# Redesigning a helical minibinder against precorrin-2 dehydrogenase, mutation by mutation

The target is precorrin-2 dehydrogenase from *Lachnoclostridium* sp. An181, possibly just one domain of it. The enzyme belongs to the pathway that makes siroheme.

Target sequence: MPFPVFIRLNGKRVLIVGAGKVAQRRVCALLPFGVHITVVAPEVSEILQRYEKEGKIEIKRKRFTEQELGEQPFAVLAATDEKELNRNIALLCRKRGIFVNNASDASMCDFYFPALAKGEGIVAGVCGDGNDHRKVAQTAEKIRRCLEREDESNVFKTQRF

The starting design is a 72-residue, mostly helical minibinder. The model could not settle on a trustworthy placement for it against the target, so no starting contact can be described.

Starting binder sequence: SESFLSGETRRILVHLLIQDYLVEQAKEAKKEELEDYVKDIAKEYGYAEELSKDSVQSVVEALQEKVEKLSS

Structure prediction before any mutation:
């Protein structure tokens, strides 16, 4: 069971290797937290190109090489379609003391992306032990409703100041 | 329809999608892009077998409504 922490990511550099749907979702999740994101992939989707044009991310249109770790990113997400490449990236990161998430192997992750619930100036993250993703999703929704007071919204619909 | 998606499940999927999207970007996304994200989130959290073509569209419509409320 991982120990939960909140980390200030603003100003940190995160390297995402791959440009598939997993990579796209992690880019979207990280952007609100002021992260400097670099994506490394030979080809990228329209969504990632739009983010690049908006100045939100940097894209290096090439295959990953170990030279990309020379910039000493705070964290790496290995999210290619190639499991062996992801494993090699994770091994290289651990050798260099760089936090890594291997999208194809949970046992090779130093950190995880939780299900989030936000509201009322609060952020809650939900992780399980990896055995029941539905329970994690259901729990996060219950917390979200609590933070938004959705269960009480019908009683408190009347406007006040 | 050959499948049924509960209101609770739809809310769960919409909430999960919101955490993975910038609200502003989701307002500009094409329907096909949103449908792909619904399928991916459902697969990740174990709801893939509950989705039909109609259910995916229902989640997309609920997502678009929620995004509009959040961006106001």
């Amino acid at each position: 069971m991982p120990f939960p922490v909140f980390i200030r990511l603003n100003g940190k550099r995160v390297l995402i290797v791959g440009a598939g749907k997993v990579a796209q979702r992690r880019v979207c999740a990280l952007l609100p937290f002021g992260v400097h994101i670099t994506v490394v992939a030979p080809e990228v989707s329209e969504i990632l190109q739009r983010y690049e044009k908006e100045g939100k991310i940097e894209i290096k249109r090439k295959r990953f090489t170990e030279q990309e770790l020379g910039e000493q990113p705070f964290a790496v997400l290995a999210a290619t379609d190639e499991k062996e490449l992801n494993r090699n990236i994770a091994l290289l990161c651990r050798k260099r003391g760089i936090f890594v998430n291997n999208a194809s192997d949970a046992s090779m992750c130093d950190f995880y992306f939780p299900a989030l619930a936000k509201g009322e100036g609060i952020v809650a993250g939900v992780c399980g032990d990896g055995n029941d993703h539905r329970k994690v999703a259901q729990t996060a929704e219950k917390i979200r409703r609590c933070l938004e007071r959705e269960d009480e919204s019908n009683v408190f619909k009347t406007q006040r100041f | 329809s050959e499948s049924f998606l509960s209101g609770e499940t739809r809310r769960i999927l919409v909430h999960l999608l919101i955490q993975d999207y910038l609200v502003e970007q989701a307002k500009e996304a094409k329907k096909e892009e949103l449908e792909d994200y619904v399928k991916d989130i459902a697969k990740e959290y174990g709801y893939a077998e509950e989705l039909s073509k109609d259910s995916v569209q229902s989640v997309v419509e609920a997502l678009q409504e929620k995004v509009e409320k959040l961006s106001s």

Both the structures and the outcomes here are computed, not measured: each reported effect rests on how a structure prediction model scored the interface. Whether any of these designs really binds is unknown. Each trial altered the running best, the best design so far, and replaced it only if the prediction improved.

## Trial 1: Y21->L, G46->M, E50->D

These mutations fell near the end of the binder's helix 1 (Y21) and in the loop after helix 3 (G46, E50). With all three applied to the binder, binding was predicted to go down, and the starting design stayed the running best. Neither version had a dependable pose, so there are no contacts to explain the drop. Y21->L swapped an aromatic for a smaller greasy side chain, G46->M added bulk, and E50->D shortened an acid.

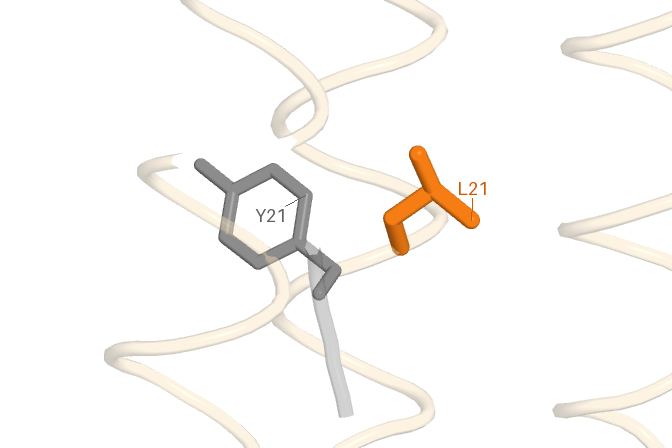
Close-up of Y21->L, with the old side chain in gray and the new one in orange; the target would be blue, but none of its residues is close enough to be drawn. In every panel, a dashed line is a polar contact in that particular model; a bond that most other predictions lack is treated as absent in the text.

## Trial 2: Q19->N, S55->D

Q19 sits in helix 1 and S55 in helix 4. The double variant, modelled in complex with the target, was seemingly a weaker binder, so it was dropped. Q19->N shortened a polar side chain while keeping its amide, and S55->D added a negative charge. Again neither version was placed confidently, and the contacts cannot say which change mattered.

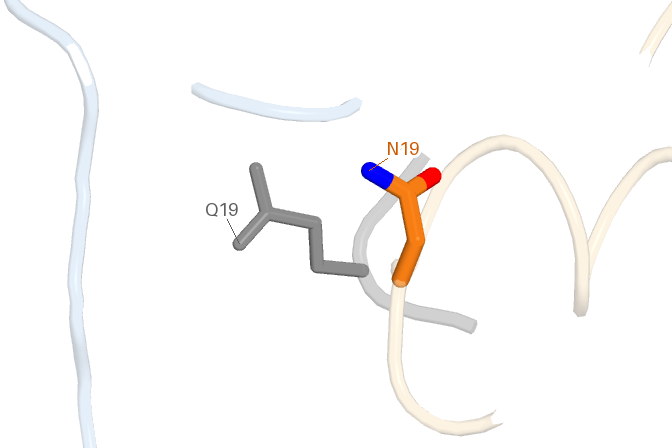
Close-up of Q19->N, with the earlier binder laid onto the variant's pose and no target residue close enough to be drawn.

## Trial 3: Y21->I, Y37->M, Y47->F

Three binder tyrosines changed, in helix 1, helix 3 and the loop after helix 3. Introduced together, they were expected to improve binding to the target, and the triple variant became the running best. Some contacts could now be read. F47 packed against the target's R134 and A137, I21 came only loosely near C28, and M37 had no lasting contact. Phenylalanine keeps tyrosine's ring without the hydroxyl, which may suit packing at position 47, but the three changes were never separated.

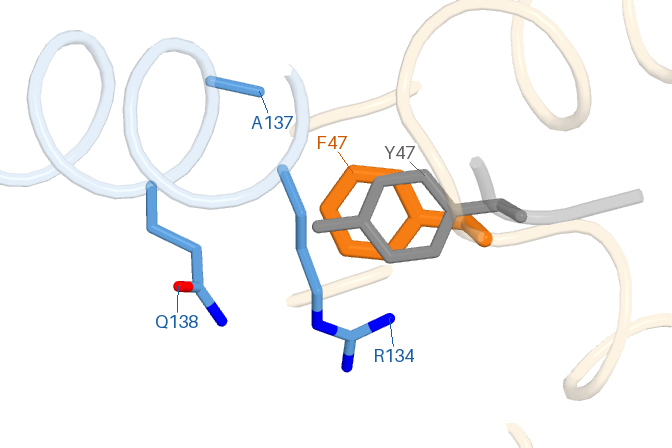
Close-up of Y47->F, with target residues R134, A137 and Q138.

## Trial 4: E8->K, D36->E, G46->A

These sat in helix 1, helix 3 and the following loop. Computed against the running best, the outcome was strongly negative for binding, and the variant was discarded. Before the change, E8 lay at the edge of contact with the target's R145, D36 was similarly close to K21, and the backbone of G46 hydrogen-bonded to R134. The variant had no reliable pose. One likely contributor is E8->K, which put a positive charge where the nearest target residue was also positive, but the trial cannot single it out.

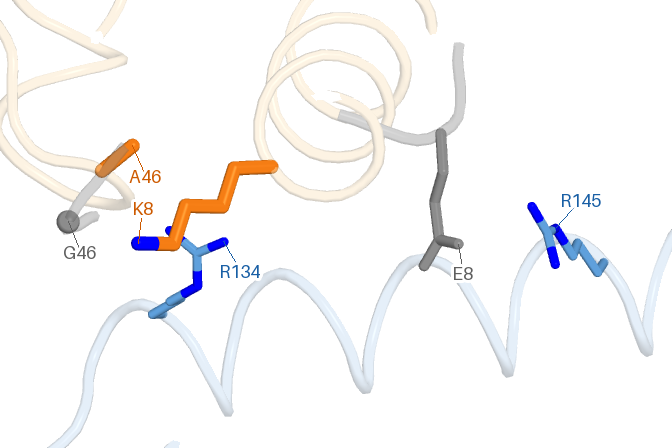
Close-up of G46->A and E8->K, with the variant laid onto the earlier design's pose and target residues R134 and R145.

## Trial 5: D40->L

D40 is in helix 3, and this time it changed alone. Following D40->L, predicted binding to the target was greatly reduced, so the aspartate stayed. It had formed a salt bridge with the target's K21, and the leucine variant could not be placed with confidence. The probable reason is charge: leucine cannot pair with a lysine.

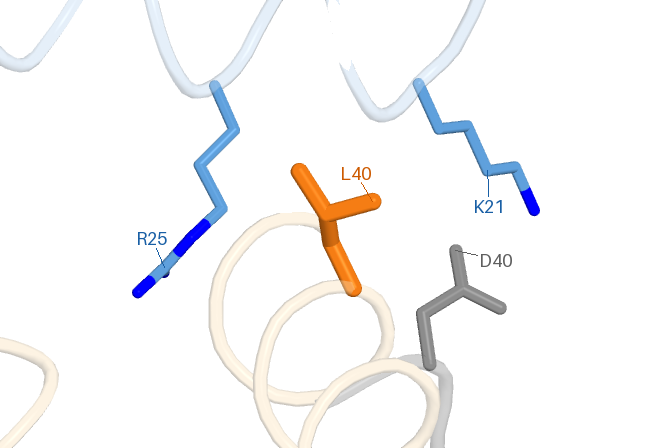
Close-up of D40->L, with target residues K21 and R25.

## Trial 6: Q19->N, A29->M, K66->E

These mutations were in helix 1, the loop before helix 3, and helix 4. Relative to the running best, the trio strengthened the predicted association with the target, and all three were carried forward. N19 kept a side-chain hydrogen bond to the backbone of L116 and its packing there, but gave up the bond to P114's backbone. M29 just reached I47, where alanine had touched nothing steadily. Residue 66 had no steady contact before or after. Elsewhere, R11 lost a salt bridge with E141, while Q25 moved from I47 to Y51 and E54. M29's greater reach may have helped, but the gain belongs to the set. Q19->N had also been part of the losing pair in trial 2, so its company matters.

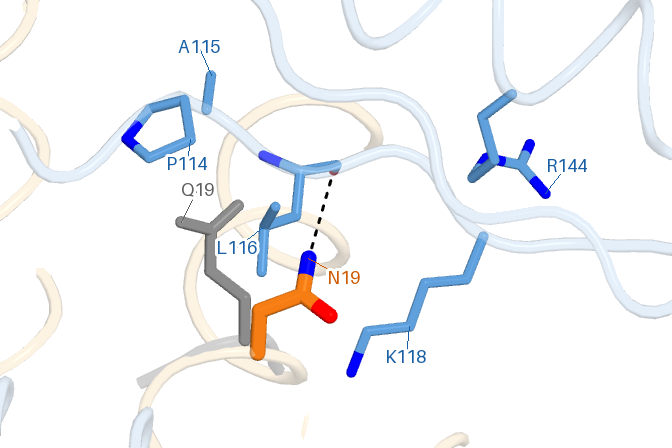
Close-up of Q19->N, with target residues P114, A115, L116, K118 and R144.

## Trial 7: K39->E, S55->D

K39 is in helix 3 and S55 in helix 4. With both applied to the binder, binding was predicted to go up, and this became the running best. K39 had no steady partner on the target, whereas E39 formed a salt bridge with K21. Reversing the charge beside a lysine is a plausible source of the gain. Position 55 touched nothing steadily in either version. Nearby, N19 began packing on K118 and Q25 on C28, while L22 lost its contacts with L31, Y51 and K56.

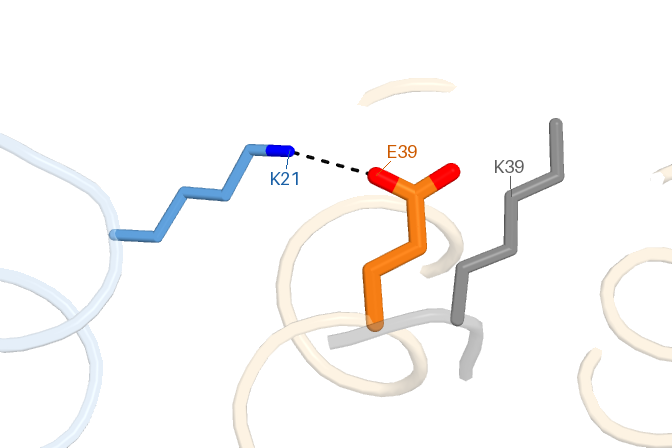
Close-up of K39->E, with target residue K21.

## Trial 8: R11->Q, D36->E, Y45->L

R11 is in helix 1; D36 and Y45 are in helix 3. The triple variant, modelled in complex with the target, was seemingly a much weaker binder, and it was rejected. R11 had sat near the like-charged R145, so losing its charge might have looked harmless. D36 packed on K21 and formed a salt bridge with it. Y45 did more: its side chain hydrogen-bonded to A115's backbone, it packed on A115 and A137, and its backbone paired with R134's. No confident pose remained. Leucine cannot make tyrosine's side-chain hydrogen bond, which may be part of the cause.

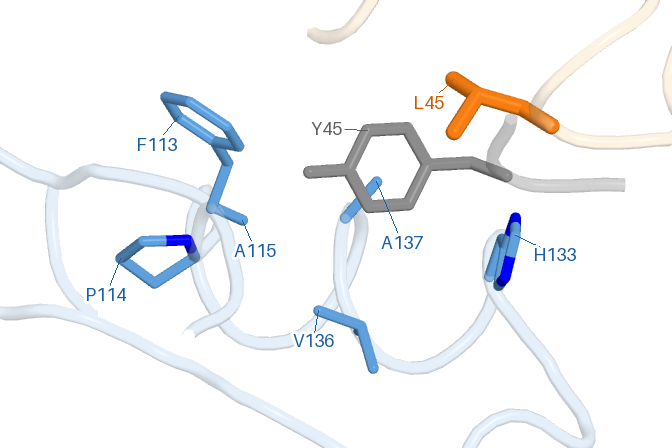
Close-up of Y45->L, with target residues F113, P114, A115, H133, V136 and A137.

## Trial 9: E8->L, I21->Y

Both positions are in helix 1, and I21->Y restored the starting residue. Introduced together, they were expected to weaken binding to the target considerably, and neither was kept. L8 only grazed E141 and R145, where E8 had made no steady contact. At position 21, packing shifted from C28 to R25. D40 meanwhile lost its salt bridge with R25, N19 its packing on K118, and Q25 its packing on C28. The bulkier tyrosine may have disturbed these neighbours, though E8->L could have contributed.

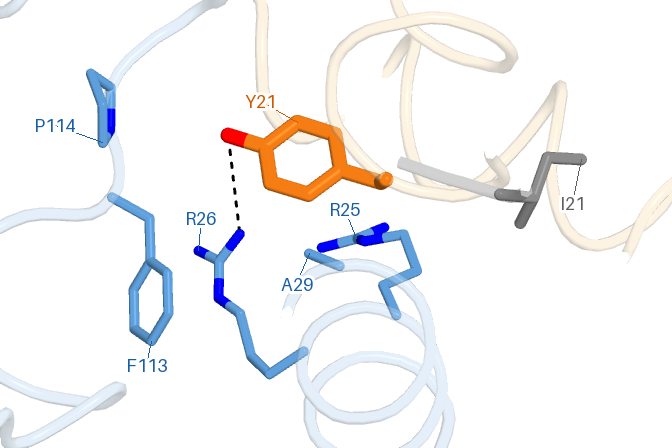
Close-up of I21->Y, with the earlier binder laid onto the variant's pose and target residues R25, R26, A29, F113 and P114.

## Trial 10: H15->E, N19->K

These two are also in helix 1. Computed against the running best, the outcome was strongly negative for binding, and the design reverted. H15 had hydrogen-bonded to the target's E141 and R144 and packed on R144. N19 had bonded to L116's backbone and packed on L116 and K118. The variant's pose could not be trusted. Both mutations brought a like charge near the target, E15 towards E141 and K19 towards K118, and that probably hurt.

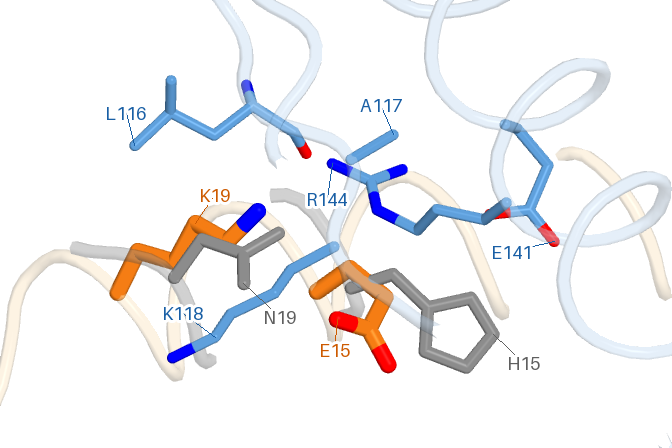
Close-up of N19->K and H15->E, with target residues L116, A117, K118, E141 and R144.

## Trial 11: S1->G, R11->E, E50->K

S1 is at the binder's flexible start, R11 in helix 1 and E50 in the loop before helix 4. Following these mutations, predicted binding to the target was reduced, and the running best stood. S1 had no steady contact in either form. E11 gained a salt bridge with R145 but sat near the like-charged E141. E50 had formed a salt bridge with R134, and K50 made no steady contact. Losing that charge pair is a reasonable suspect, though not an isolated one.

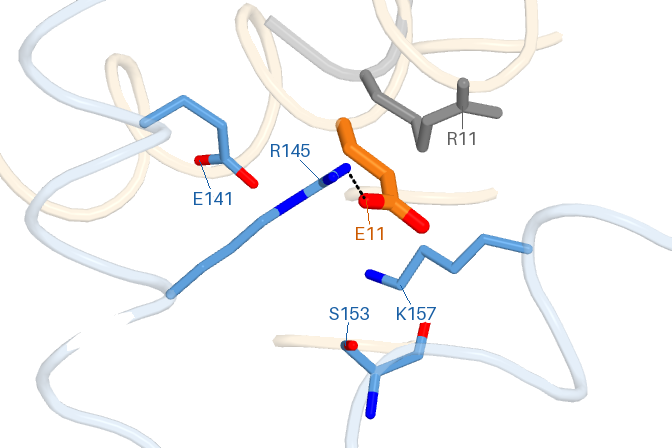
Close-up of R11->E, with target residues E141, R145, S153 and K157.

## Trial 12: H15->Y, I41->Y

H15 is in helix 1 and I41 in helix 3. Relative to the running best, the pair greatly weakened the predicted association with the target, so neither was adopted. Y15 still packed on R144, and now on E141, but H15's hydrogen bonds to both were gone. Position 41 packed on R25 either way. D20 also lost its salt bridge with R25, and D36 its packing on K21. The larger tyrosines may have crowded the helices out of position, but which one did so is unclear.

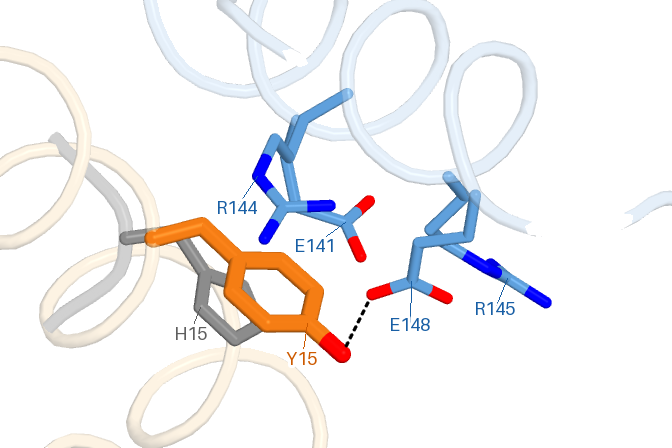
Close-up of H15->Y, with target residues E141, R144, R145 and E148.

## Trial 13: R11->E, H15->T, Y45->T

Two helix 1 positions changed along with Y45 at the end of helix 3. With all three applied to the binder, binding was predicted to drop sharply, and the set was discarded. At stake were H15's contacts with E141 and R144, and Y45's with A115, R134 and A137. No reliable pose survived to show what replaced them. Threonine is much smaller than either residue it replaced, and probably could not fill the same space.

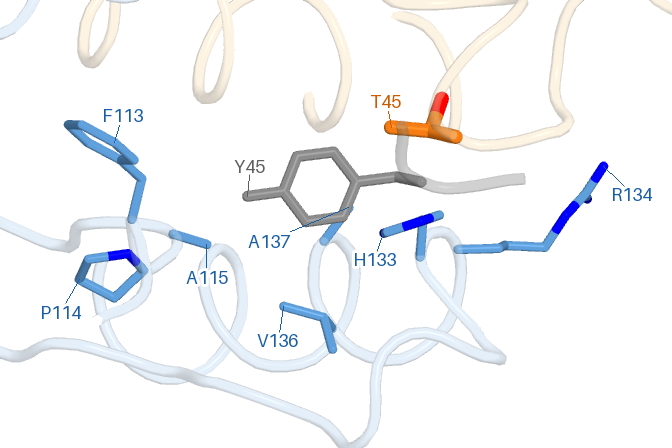
Close-up of Y45->T, with target residues F113, P114, A115, H133, R134, V136 and A137.

## Trial 14: H15->E, E28->K, E39->D

These lay in helices 1, 2 and 3. The triple variant, modelled in complex with the target, was seemingly a far weaker binder, and the running best was unchanged. E28 had sat near the like-charged E54, so lysine there looked reasonable on charge alone. E39 had its salt bridge with K21; aspartate keeps the charge on a shorter side chain. H15 again gave up its contacts with E141 and R144. With no confident pose, the loss cannot be assigned, though a second acid near E141 is a likely burden.

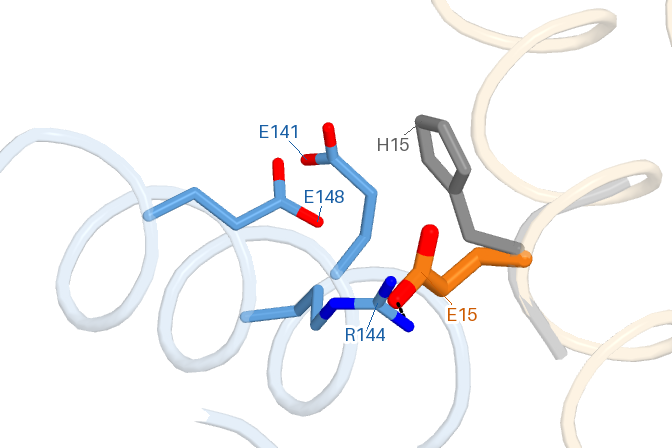
Close-up of H15->E, with target residues E141, R144 and E148.

## Trial 15: N19->L, K30->R

N19 is in helix 1 and K30 in the loop before helix 3. Introduced together, they were expected to weaken binding to the target, and they were not kept. L19 packed on L116, A117 and K118, slightly more than N19 had, but lost the hydrogen bond to L116's backbone. R30 kept the salt bridge with E46 while coming near the like-charged R50. The likeliest cost is the polar contact that leucine cannot make.

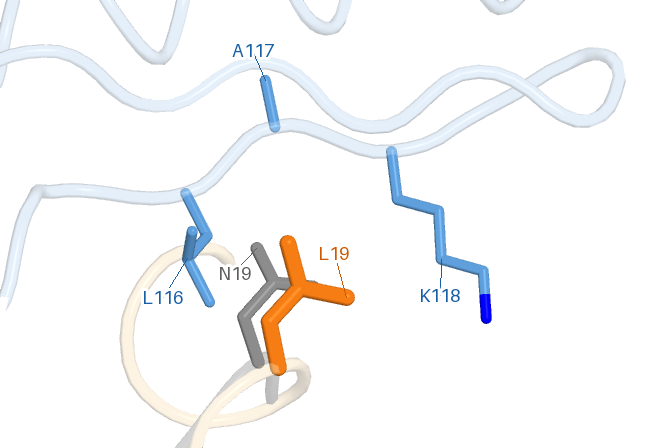
Close-up of N19->L, with target residues L116, A117 and K118.

## Trial 16: L22->G

L22 lies in the loop just after helix 1, and it changed alone. Computed against the running best, the outcome was strongly positive for binding, and G22 was carried forward. L22 had packed on the target's P32, and G22 touched nothing steadily. Around it, N19's backbone gained a hydrogen bond to K118, I21 packed on R25 and M29 on C28. H15 lost its bond to E141, and Q25 its packing on C28. Removing the side chain may have let the neighbours settle better, but these modest shifts do not fully explain so large a gain.

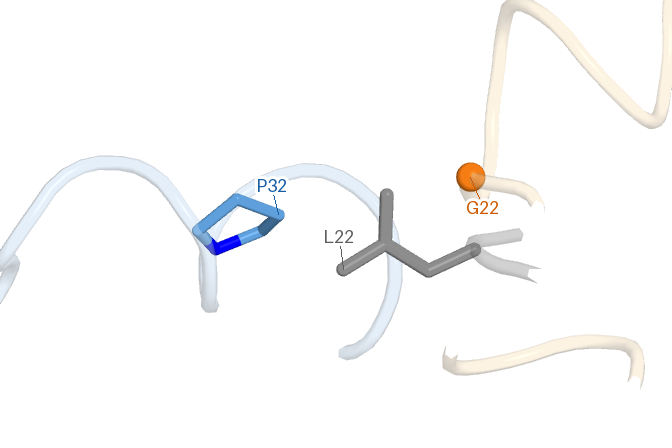
Close-up of L22->G, with target residue P32.

## Trial 17: H15->Y, Y45->I

These positions, in helices 1 and 3, had both changed before, in other company. Following the two mutations, predicted binding to the target was greatly reduced, and they were dropped. Y15 packed on R144 without H15's hydrogen bond. I45 kept the backbone pairing with R134 and the packing on A137, but lost both contacts with A115. F47 also came away from A137. Isoleucine has no polar group to replace tyrosine's hydroxyl, which probably counted against it.

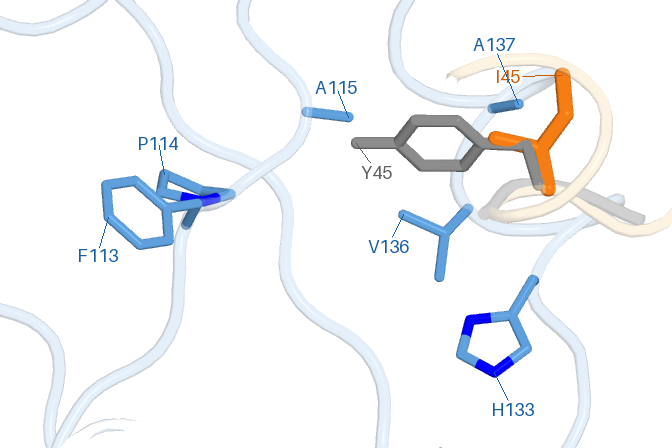
Close-up of Y45->I, with target residues F113, P114, A115, H133, V136 and A137.

## Trial 18: N19->H, D40->A

N19 is in helix 1 and D40 in helix 3. Relative to the running best, the pair weakened the predicted association with the target, and the design from trial 16 stood. H19 kept the side-chain bond to L116's backbone and packed more widely, reaching A117 and R144, but the backbone bond to K118 was lost. D40 had packed on K21 and V22 and formed a salt bridge with R25; A40 only brushed R25. Losing the acid's charge is the likelier cause, though the two were not tested apart.

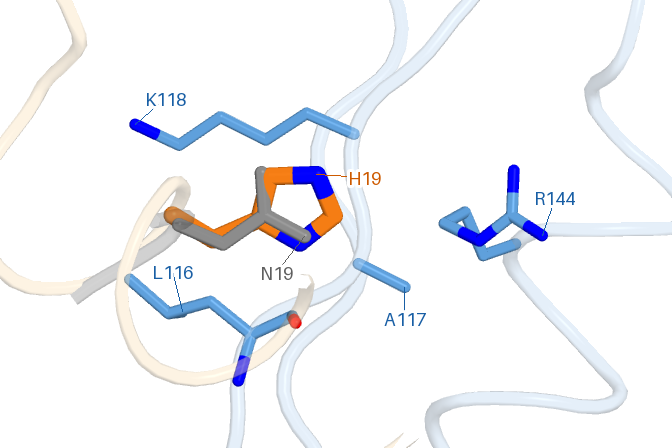
Close-up of N19->H, with target residues L116, A117, K118 and R144.

## The overall best design

The best design overall was the one from trial 16, predicted to be far better than the start and placed with confidence. It carries Q19->N, Y21->I, L22->G, A29->M, Y37->M, K39->E, Y47->F, S55->D and K66->E.

Final binder sequence: SESFLSGETRRILVHLLINDIGVEQAKEMKKEELEDMVEDIAKEYGFAEELSKDDVQSVVEALQEEVEKLSS

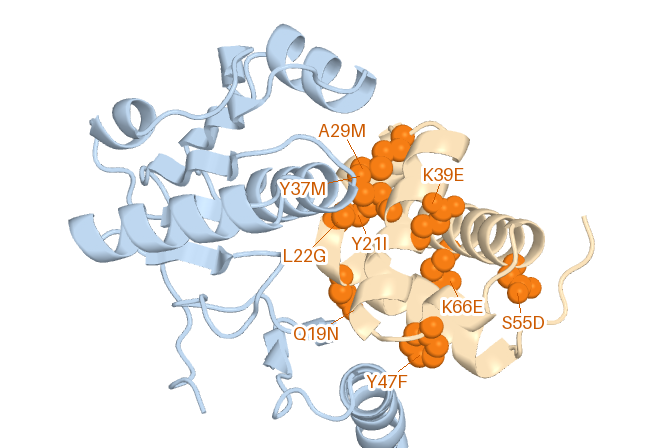
The whole final complex, with the target in pale blue, the binder in pale orange, and the side chains that differ from the start as orange spheres.

## What this target wants from a binder

The predictions favor an acidic face on helix 3. In the final model D36, E39, D40 and E44 meet a basic patch on the target: K21, R25 and R26. D40 has the clearest support, since leucine alone was heavily penalized there and alanine also lost, in a pair. D20 and E50 add salt bridges with R25 and R134.

Position 45 appears to want tyrosine, which combines ring packing with a polar group for A115's backbone. Leucine, threonine and isoleucine all did much worse, always alongside other changes. Next to it, F47 supplies aromatic packing on R134 and A137.

On helix 1, position 15 favors histidine beside R144: glutamate, tyrosine and threonine all fared badly, though never alone. Position 19 favors a small polar side chain that reaches L116's backbone; lysine, leucine and histidine each lost in pairs. At position 21, isoleucine was the better fit in the settled pose, again on bundled evidence. At position 22, the predictions clearly prefer glycine to leucine, even at the cost of a contact.

What to avoid is a positive charge facing the K21, R25 and R26 patch or K118, an extra acid near E141, and the loss of Y45 or D40. Position 11 remains unsettled: arginine sits near the like-charged R145, yet every set that replaced it did worse.